Antibody edits against a Carboxydothermus glutamine amidotransferase type-2 domain-containing protein

Target sequence: MWIGHNGEMFNMDNVAKISSDIDEYHENFIASVYFITTAGEEIVFARRAFQNEYHAKRYIANVLEIVKSFLKASDLEIEIIKEAV

Starting antibody Fv, numbered sequentially along each chain: VH: EVQLVQSGAEVKKPGASVKVSCKASGYTFTDFMYHWVRQAPGQGLEWIGGIQVDDGKTKYRQKFQGRVTMTADTSTSTVYMELSSLRSEDTAVYYCARPDYDEDSPIELFGLGVWGQGTLVTVSS VL: DVQVTQSPSSLSASVGDRVTITCRSSQSVTLDNGQKFLSWYLHKPGKAPQLLIYEASNRASGVPDRFSGSGSGTDFTLTISSLQPEDFATYYCMQSLEMPYTFGQGTKVEIK

Here is the predicted structure of the unmutated complex.
Amino acid sequence: MWIGHNGEMFNMDNVAKISSDIDEYHENFIASVYFITTAGEEIVFARRAFQNEYHAKRYIANVLEIVKSFLKASDLEIEIIKEAV
Amino acid sequence: EVQLVQSGAEVKKPGASVKVSCKASGYTFTDFMYHWVRQAPGQGLEWIGGIQVDDGKTKYRQKFQGRVTMTADTSTSTVYMELSSLRSEDTAVYYCARPDYDEDSPIELFGLGVWGQGTLVTVSS
Amino acid sequence: DVQVTQSPSSLSASVGDRVTITCRSSQSVTLDNGQKFLSWYLHKPGKAPQLLIYEASNRASGVPDRFSGSGSGTDFTLTISSLQPEDFATYYCMQSLEMPYTFGQGTKVEIK
Repeated sequence: MWIGHNGEMFNMDNVAKISSDIDEYHENFIASVYFITTAGEEIVFARRAFQNEYHAKRYIANVLEIVKSFLKASDLEIEIIKEAV
Repeated sequence: EVQLVQSGAEVKKPGASVKVSCKASGYTFTDFMYHWVRQAPGQGLEWIGGIQVDDGKTKYRQKFQGRVTMTADTSTSTVYMELSSLRSEDTAVYYCARPDYDEDSPIELFGLGVWGQGTLVTVSS
Repeated sequence: DVQVTQSPSSLSASVGDRVTITCRSSQSVTLDNGQKFLSWYLHKPGKAPQLLIYEASNRASGVPDRFSGSGSGTDFTLTISSLQPEDFATYYCMQSLEMPYTFGQGTKVEIK
């Protein structure tokens, strides 16, 4: 199963975990959502900097909701469209 | 309506202090970092510092370190900048500003999109 | 600290002219996700600065289509495709990769 984000396509078949964090860099907050493969590789799905941590946290929450929606919607798309990528 | 409204013009003598206020309205005050920017006559824009309202953390440009204090009062949705030991070269218009915000996304943007009207501070003998 | 330098310091132009202003940073202001920490402002005497372009290339709300931004890394450009009477002002770039935030020295656009 493939999902797309920001012009990239991600193969979800080998994803063991979806994780997120916020790193601080010079008073900016860098929010990341990444996939951890079954082999332990980290693959960045989404990353964006913010001036305020509240907005970084909101970004992560919104990205995770999008991923959840794609996982549910791709099941529906597979049944309706019969196509991957 | 999203607004930042600043306190009125100030005239000060060298060695005094000034405290400029910046009142926010029309949105959630605590969600942003507030920045102070000044422009002296004939000069460009100069960033002074900023304050994260939610935790009170501040960052100041080195040349102002020790002379500037930024604070926030959540009960009045107001940020303050106090500049002490005033000199004639501190004569400037002082602006508060915060990052722009796309409500539709929603997402915080890297660009100062909301500005106060400015406060003229004149330092003269 | 990141320094930013604008070019030119001033220019004279007529209504309808294409105007290009450049901004160069002392180090890259682009994050590895492509986010660019460079913004452009218009400033007129007696008024607050106005955000024109955020994150190098995105117009702020209400900014006319004649304003566009481009660039990456250390080199950035503001373009005004057809100068209007209200566009005679001083323009500033600002980096926001790291604090202290820094403005360019400004570009004054004057009527010819």

All structures and effects on binding here are computed predictions, not measurements.

Problem: The first candidate combines heavy E108->R in CDR-H3 with light F37->R in CDR-L1. The glutamate hydrogen-bonds to target R48 and the backbone of Q51 and N52, and lies against F50 and H55. The phenylalanine touches target A49. Is predicted binding better or worse?

Solution: Far worse, so the start remains the working design. The candidate cannot be placed reliably on the target, and neither edit can yet be blamed alone.

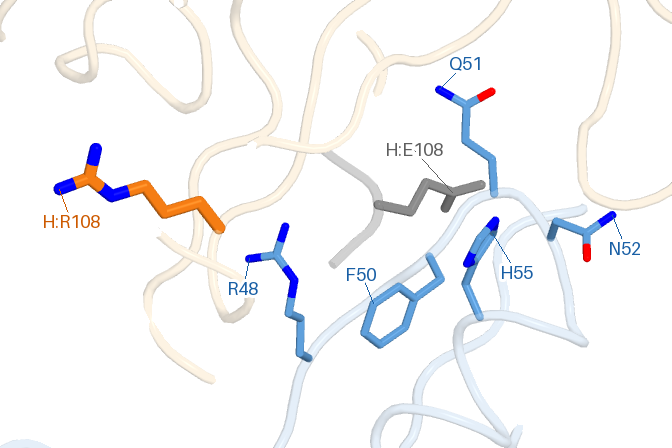
Heavy E108->R is overlaid on the earlier pose near target R48, F50, Q51, N52 and H55, with the old side chain gray, the new orange and the target blue. In every panel, a dashed line is a polar contact in that particular model; the text follows the consensus of the predictions, so the two can differ.

Problem: Heavy P106 in CDR-H3 rests against R58 on the target's helix. Would heavy P106->N make the antibody bind any differently?

Solution: Yes, it is predicted to bind more strongly, and this becomes the working design. Asparagine still meets target R58, while heavy I107 loses target F50 and Y59, and light M99 loses target E27. These contacts do not explain the gain.

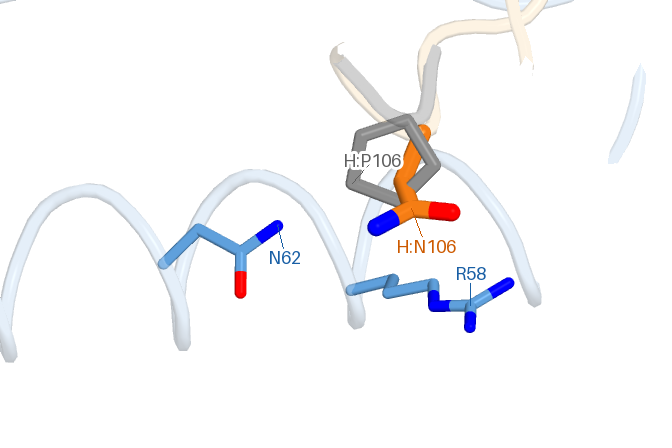
Heavy P106->N is shown with target R58 and N62.

Problem: Heavy F110 in CDR-H3 sits against target N28, A49, F50 and Q51. Does heavy F110->W retain less predicted affinity than the working design?

Solution: No, it is predicted to hold more, and the edit is kept. Tryptophan preserves those contacts and hydrogen-bonds to the backbone of target A49. Nearby, heavy E103 gains a salt bridge to target R58. The indole probably suits this site because it offers both a broad aromatic face and an NH donor, which phenylalanine's ring lacks.

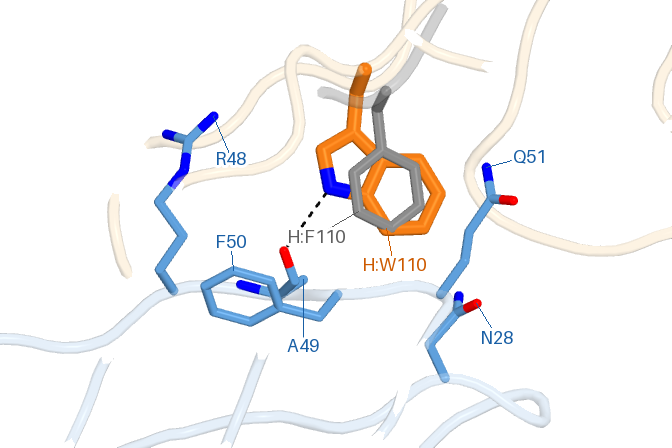
Heavy F110->W is shown with target N28, A49, F50 and Q51.

Problem: In CDR-H3, heavy P99 grazes target Q51, and heavy N106 now touches target N62. True or false: heavy P99->I with heavy N106->P would outperform the working design.

Solution: True, by prediction, and both edits carry forward. Isoleucine meets target Q51 more fully, the restored proline touches target R58 and N62, and the heavy S105 backbone hydrogen-bonds to that N62. Better filling beside Q51 may help, but neither edit is tested alone in this background.

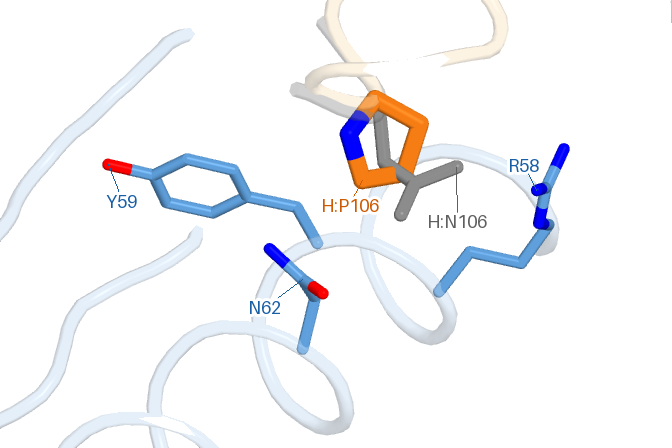
Heavy N106->P is shown with target R58, Y59 and N62.

Problem: Heavy E108 now hydrogen-bonds to target H55 as well as R48, Q51 and N52. What is the net effect of heavy E108->R alone?

Solution: A large predicted loss, with no dependable bound structure, so the edit is dropped. Arginine is longer and positive, and probably cannot replace a carboxylate that accepts hydrogen bonds from the target's backbone.

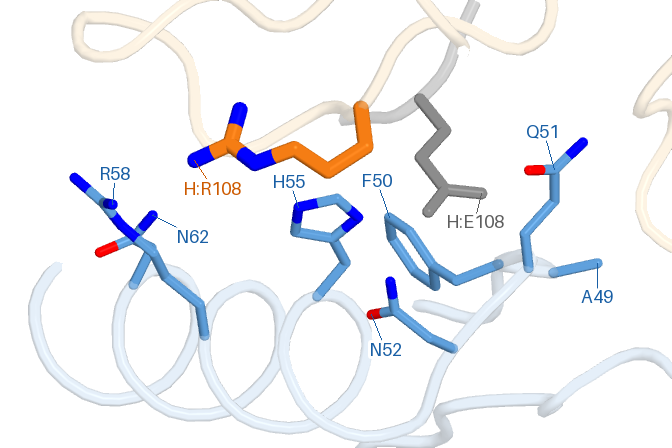
Heavy E108->R is shown with target F50, Q51, N52 and H55.

Problem: Heavy Y101 in CDR-H3 leans on target H55 and hydrogen-bonds to R58, while heavy P106 touches target R58 and N62. Does binding get worse or better with heavy Y101->N and heavy P106->Y?

Solution: Worse, the prediction says, and neither is kept. The new tyrosine reaches target H55 and R58, but asparagine only skims H55. Losing the ring at heavy 101 may be the cost, though this pair alone cannot show it.

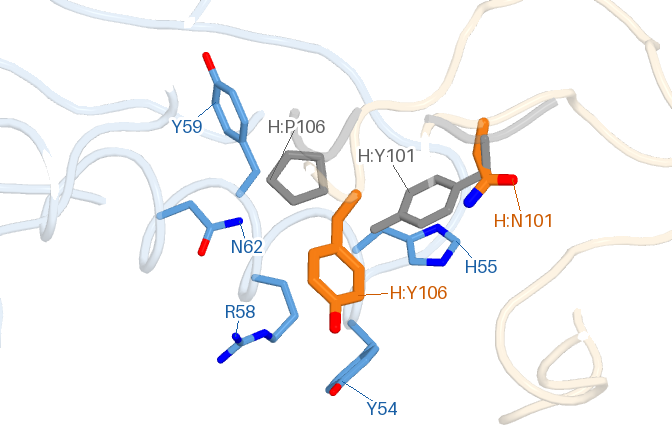
Heavy Y101->N and P106->Y are shown with target H55, R58 and N62.

Problem: Heavy K59 in CDR-H2 forms a salt bridge with E27 in a target loop. Does heavy K59->T bind better or worse than the working design?

Solution: Neither, as predicted binding is about the same, and lysine stays. Threonine hydrogen-bonds to target E27, which may make up for the lost charge pair.

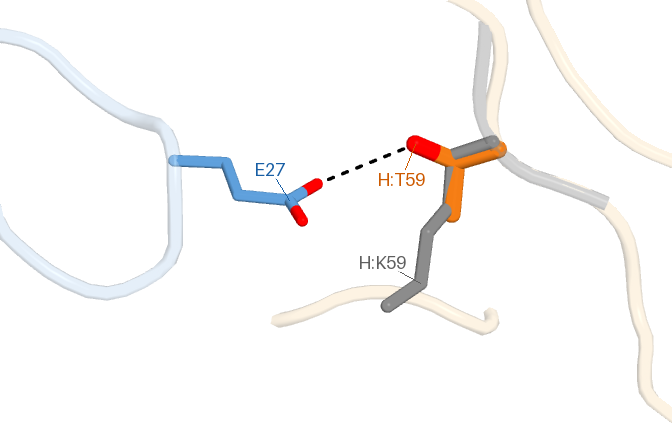
Heavy K59->T is shown with target E27.

Problem: Heavy M33 in CDR-H1 brushes target Q51, and heavy E108 bonds to the backbone of that same loop. Would heavy M33->S with heavy E108->M change binding?

Solution: Yes, it is modelled as far weaker, and both are discarded. Serine also just brushes target Q51. The new methionine fits against target F50, Q51 and H55 but lacks glutamate's side-chain hydrogen bonds, and heavy Q52 loses its bonds to target Q51 and N52. The broken polar network is a likely cause, though either edit could contribute.

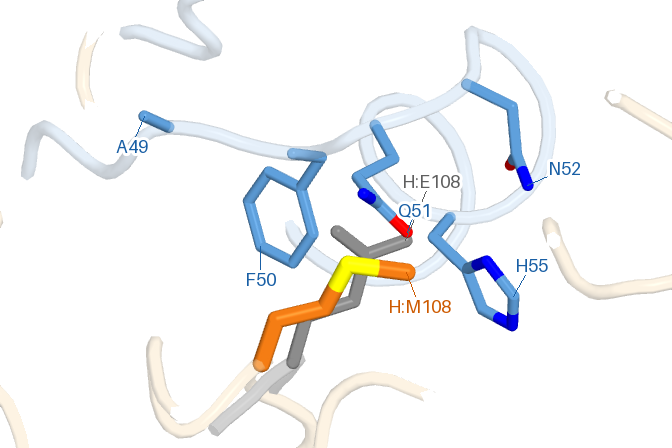
Heavy E108->M is shown with target F50, Q51, N52 and H55.

Problem: Light D32 in CDR-L1 makes a salt bridge with R47 on a target strand. Does light D32->E retain less affinity?

Solution: No, its predicted affinity is about equal, and aspartate stays. The longer glutamate hardly meets target R47, suggesting that this bridge contributes little.

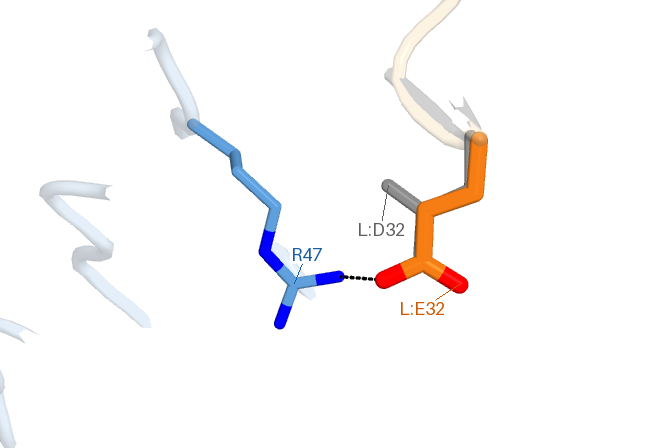
Light D32->E is shown with target R47.

Problem: Heavy P106 lies against target R58 and N62. True or false: heavy P106->Y alone would outperform the working design.

Solution: False, the two tie in prediction, and proline stays. Tyrosine covers the same residues, although hydrogen bonds from heavy Y101 and S105 disappear. This tolerance points to heavy Y101->N as the likelier cause of the earlier pair's loss.

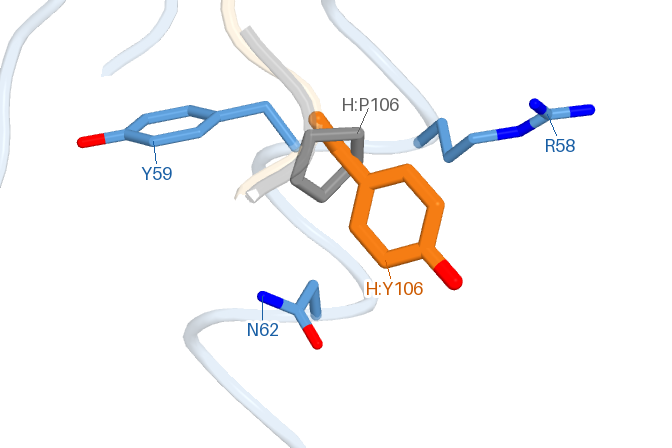
Heavy P106->Y is shown with target R58, Y59 and N62.

Problem: Heavy Y101 contacts target H55 and hydrogen-bonds to target R58. What is the net effect of heavy Y101->F?

Solution: Essentially no net effect is predicted, so tyrosine stays. Phenylalanine gives up the hydrogen bond but lies against both residues. Taken with the asparagine candidate, this suggests that the ring matters more than the hydroxyl.

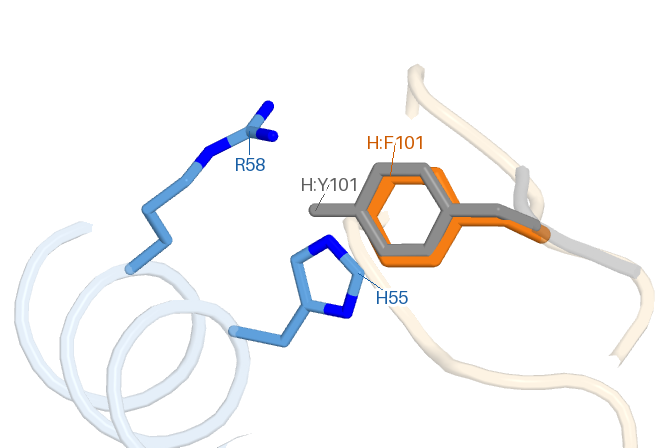
Heavy Y101->F is shown with target H55 and R58.

Problem: Heavy K59 pairs its charge with target E27. Does binding get worse or better with heavy K59->H?

Solution: Neither is expected, and the working design stands. Histidine touches and hydrogen-bonds to target E27. As with threonine, a polar partner seems sufficient.

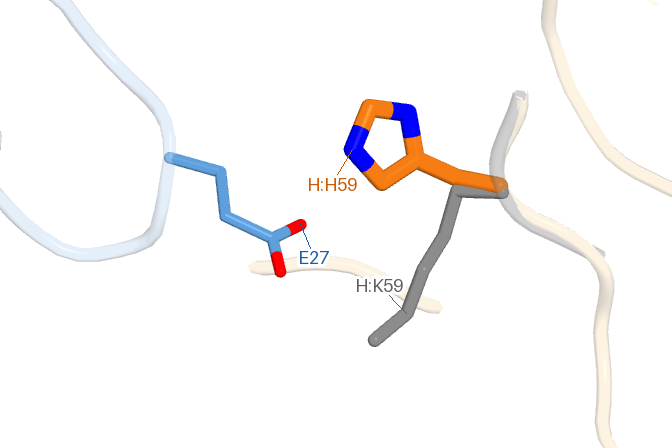
Heavy K59->H is shown with target E27.

Problem: Heavy E108 hydrogen-bonds to target H55 and the backbone of Q51 and N52. Does heavy E108->M alone bind better or worse?

Solution: Worse, as predicted binding drops, and glutamate stays. Methionine keeps the backbone bond to target R48 and contact with F50, Q51 and H55, but the side-chain hydrogen bonds vanish, as does the bond from heavy D54 to target N52. Similar bulk apparently replaces only part of glutamate's role. The earlier pair fares worse still, so heavy M33->S probably adds harm there.

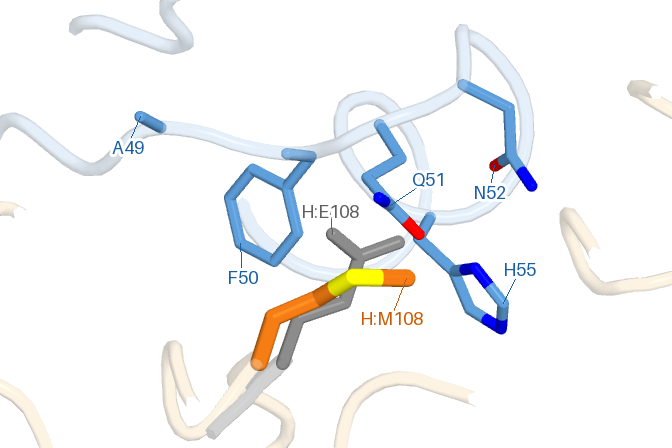
Heavy E108->M is shown with target A49, F50, Q51, N52 and H55.

Problem: Heavy E108 reaches along target F50 and H55 to the loop at Q51 and N52. Would heavy E108->V bind any differently?

Solution: Yes, far more weakly by prediction, and it is set aside. Valine keeps target R48, F50 and H55 but loses Q51 and N52, and heavy Q52 and D54 each lose a hydrogen bond to that loop. Short, branched and nonpolar, it seems to lack both glutamate's chemistry and the reach that methionine preserves.

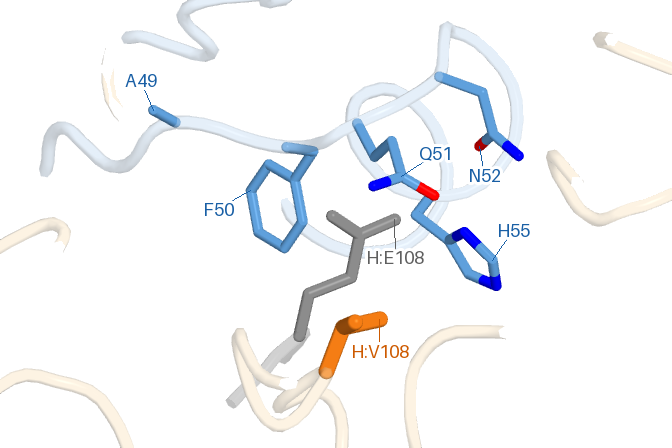
Heavy E108->V is shown with target F50, Q51, N52 and H55.

Problem: Heavy D31 in CDR-H1 touches target Y54 and H55, and its backbone hydrogen-bonds to target N52. Does heavy D31->Q retain less affinity?

Solution: No, computed affinity is about the same, and aspartate stays. Glutamine makes the same contacts, so the negative charge appears unnecessary.

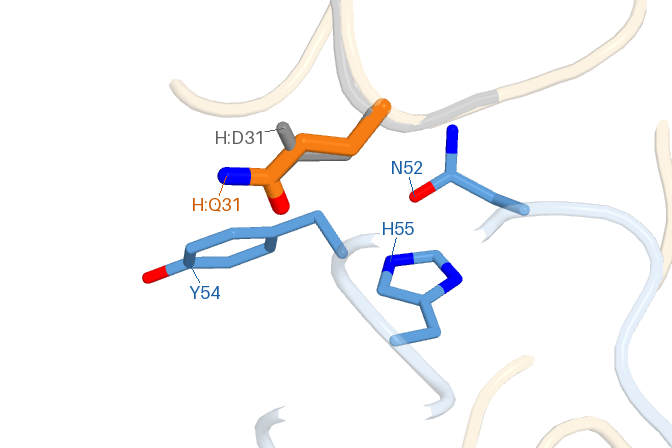
Heavy D31->Q is shown with target N52, Y54 and H55.

Problem: Light L31 in CDR-L1 touches target Y25, and light Y101 in CDR-L3 hydrogen-bonds to target Q51. True or false: light L31->I with light Y101->V would outperform the working design.

Solution: False, a tie is predicted, and neither is adopted. Isoleucine still meets target Y25, now joined by light L97, while valine makes no consistent target contact. The lost hydrogen bond seems dispensable, unless the two edits offset each other.

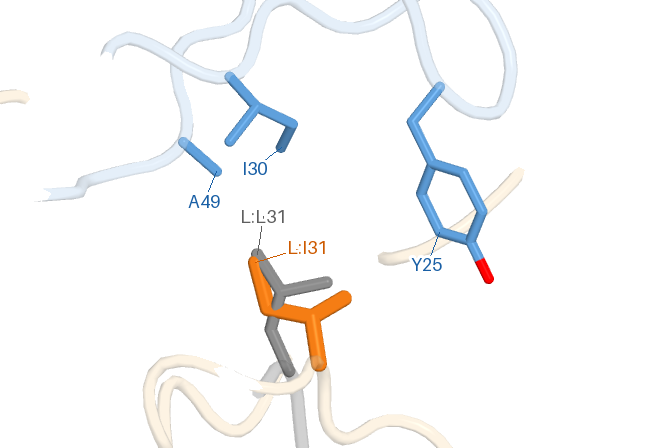
Light L31->I is shown with target Y25, I30 and A49.

The best design overall carries heavy P99->I and heavy F110->W, with proline back at heavy 106, and is predicted to bind far better than the start.

Its sequence: VH: EVQLVQSGAEVKKPGASVKVSCKASGYTFTDFMYHWVRQAPGQGLEWIGGIQVDDGKTKYRQKFQGRVTMTADTSTSTVYMELSSLRSEDTAVYYCARIDYDEDSPIELWGLGVWGQGTLVTVSS VL: DVQVTQSPSSLSASVGDRVTITCRSSQSVTLDNGQKFLSWYLHKPGKAPQLLIYEASNRASGVPDRFSGSGSGTDFTLTISSLQPEDFATYYCMQSLEMPYTFGQGTKVEIK

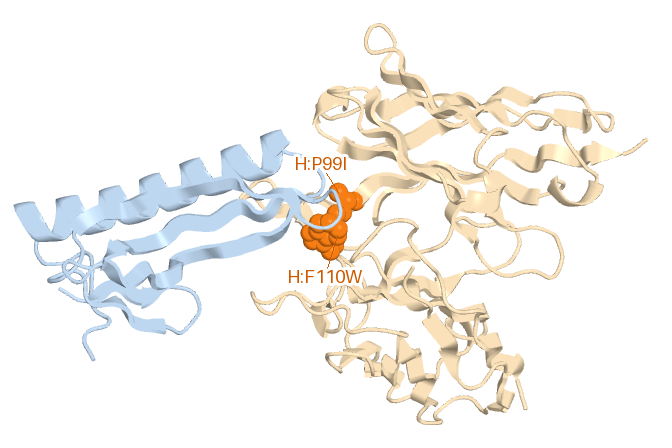
The whole final complex shows the target in pale blue, the antibody in pale orange and the side chains that differ from the start as orange spheres.

The predictions favor a binder whose CDR-H3 grips the target from R48 to N52 and along the adjoining helix. Heavy 108 wants glutamate, apparently for its reach and its hydrogen bonds to the target's loop backbone. Heavy 110 does better with tryptophan, which adds a bond to the backbone of target A49. Heavy 101 seems to need an aromatic ring against target H55, and isoleucine at heavy 99 looks useful beside target Q51, though it is tested only in a pair.

Heavy 31, 59 and 106 and light 32 accept the alternatives tried, as do light 31 and 101 when changed together. The predictions argue most against arginine or valine at heavy 108, and less strongly against methionine there. On evidence from paired edits, they also disfavor shrinking heavy Y101 or heavy M33 to a small polar residue.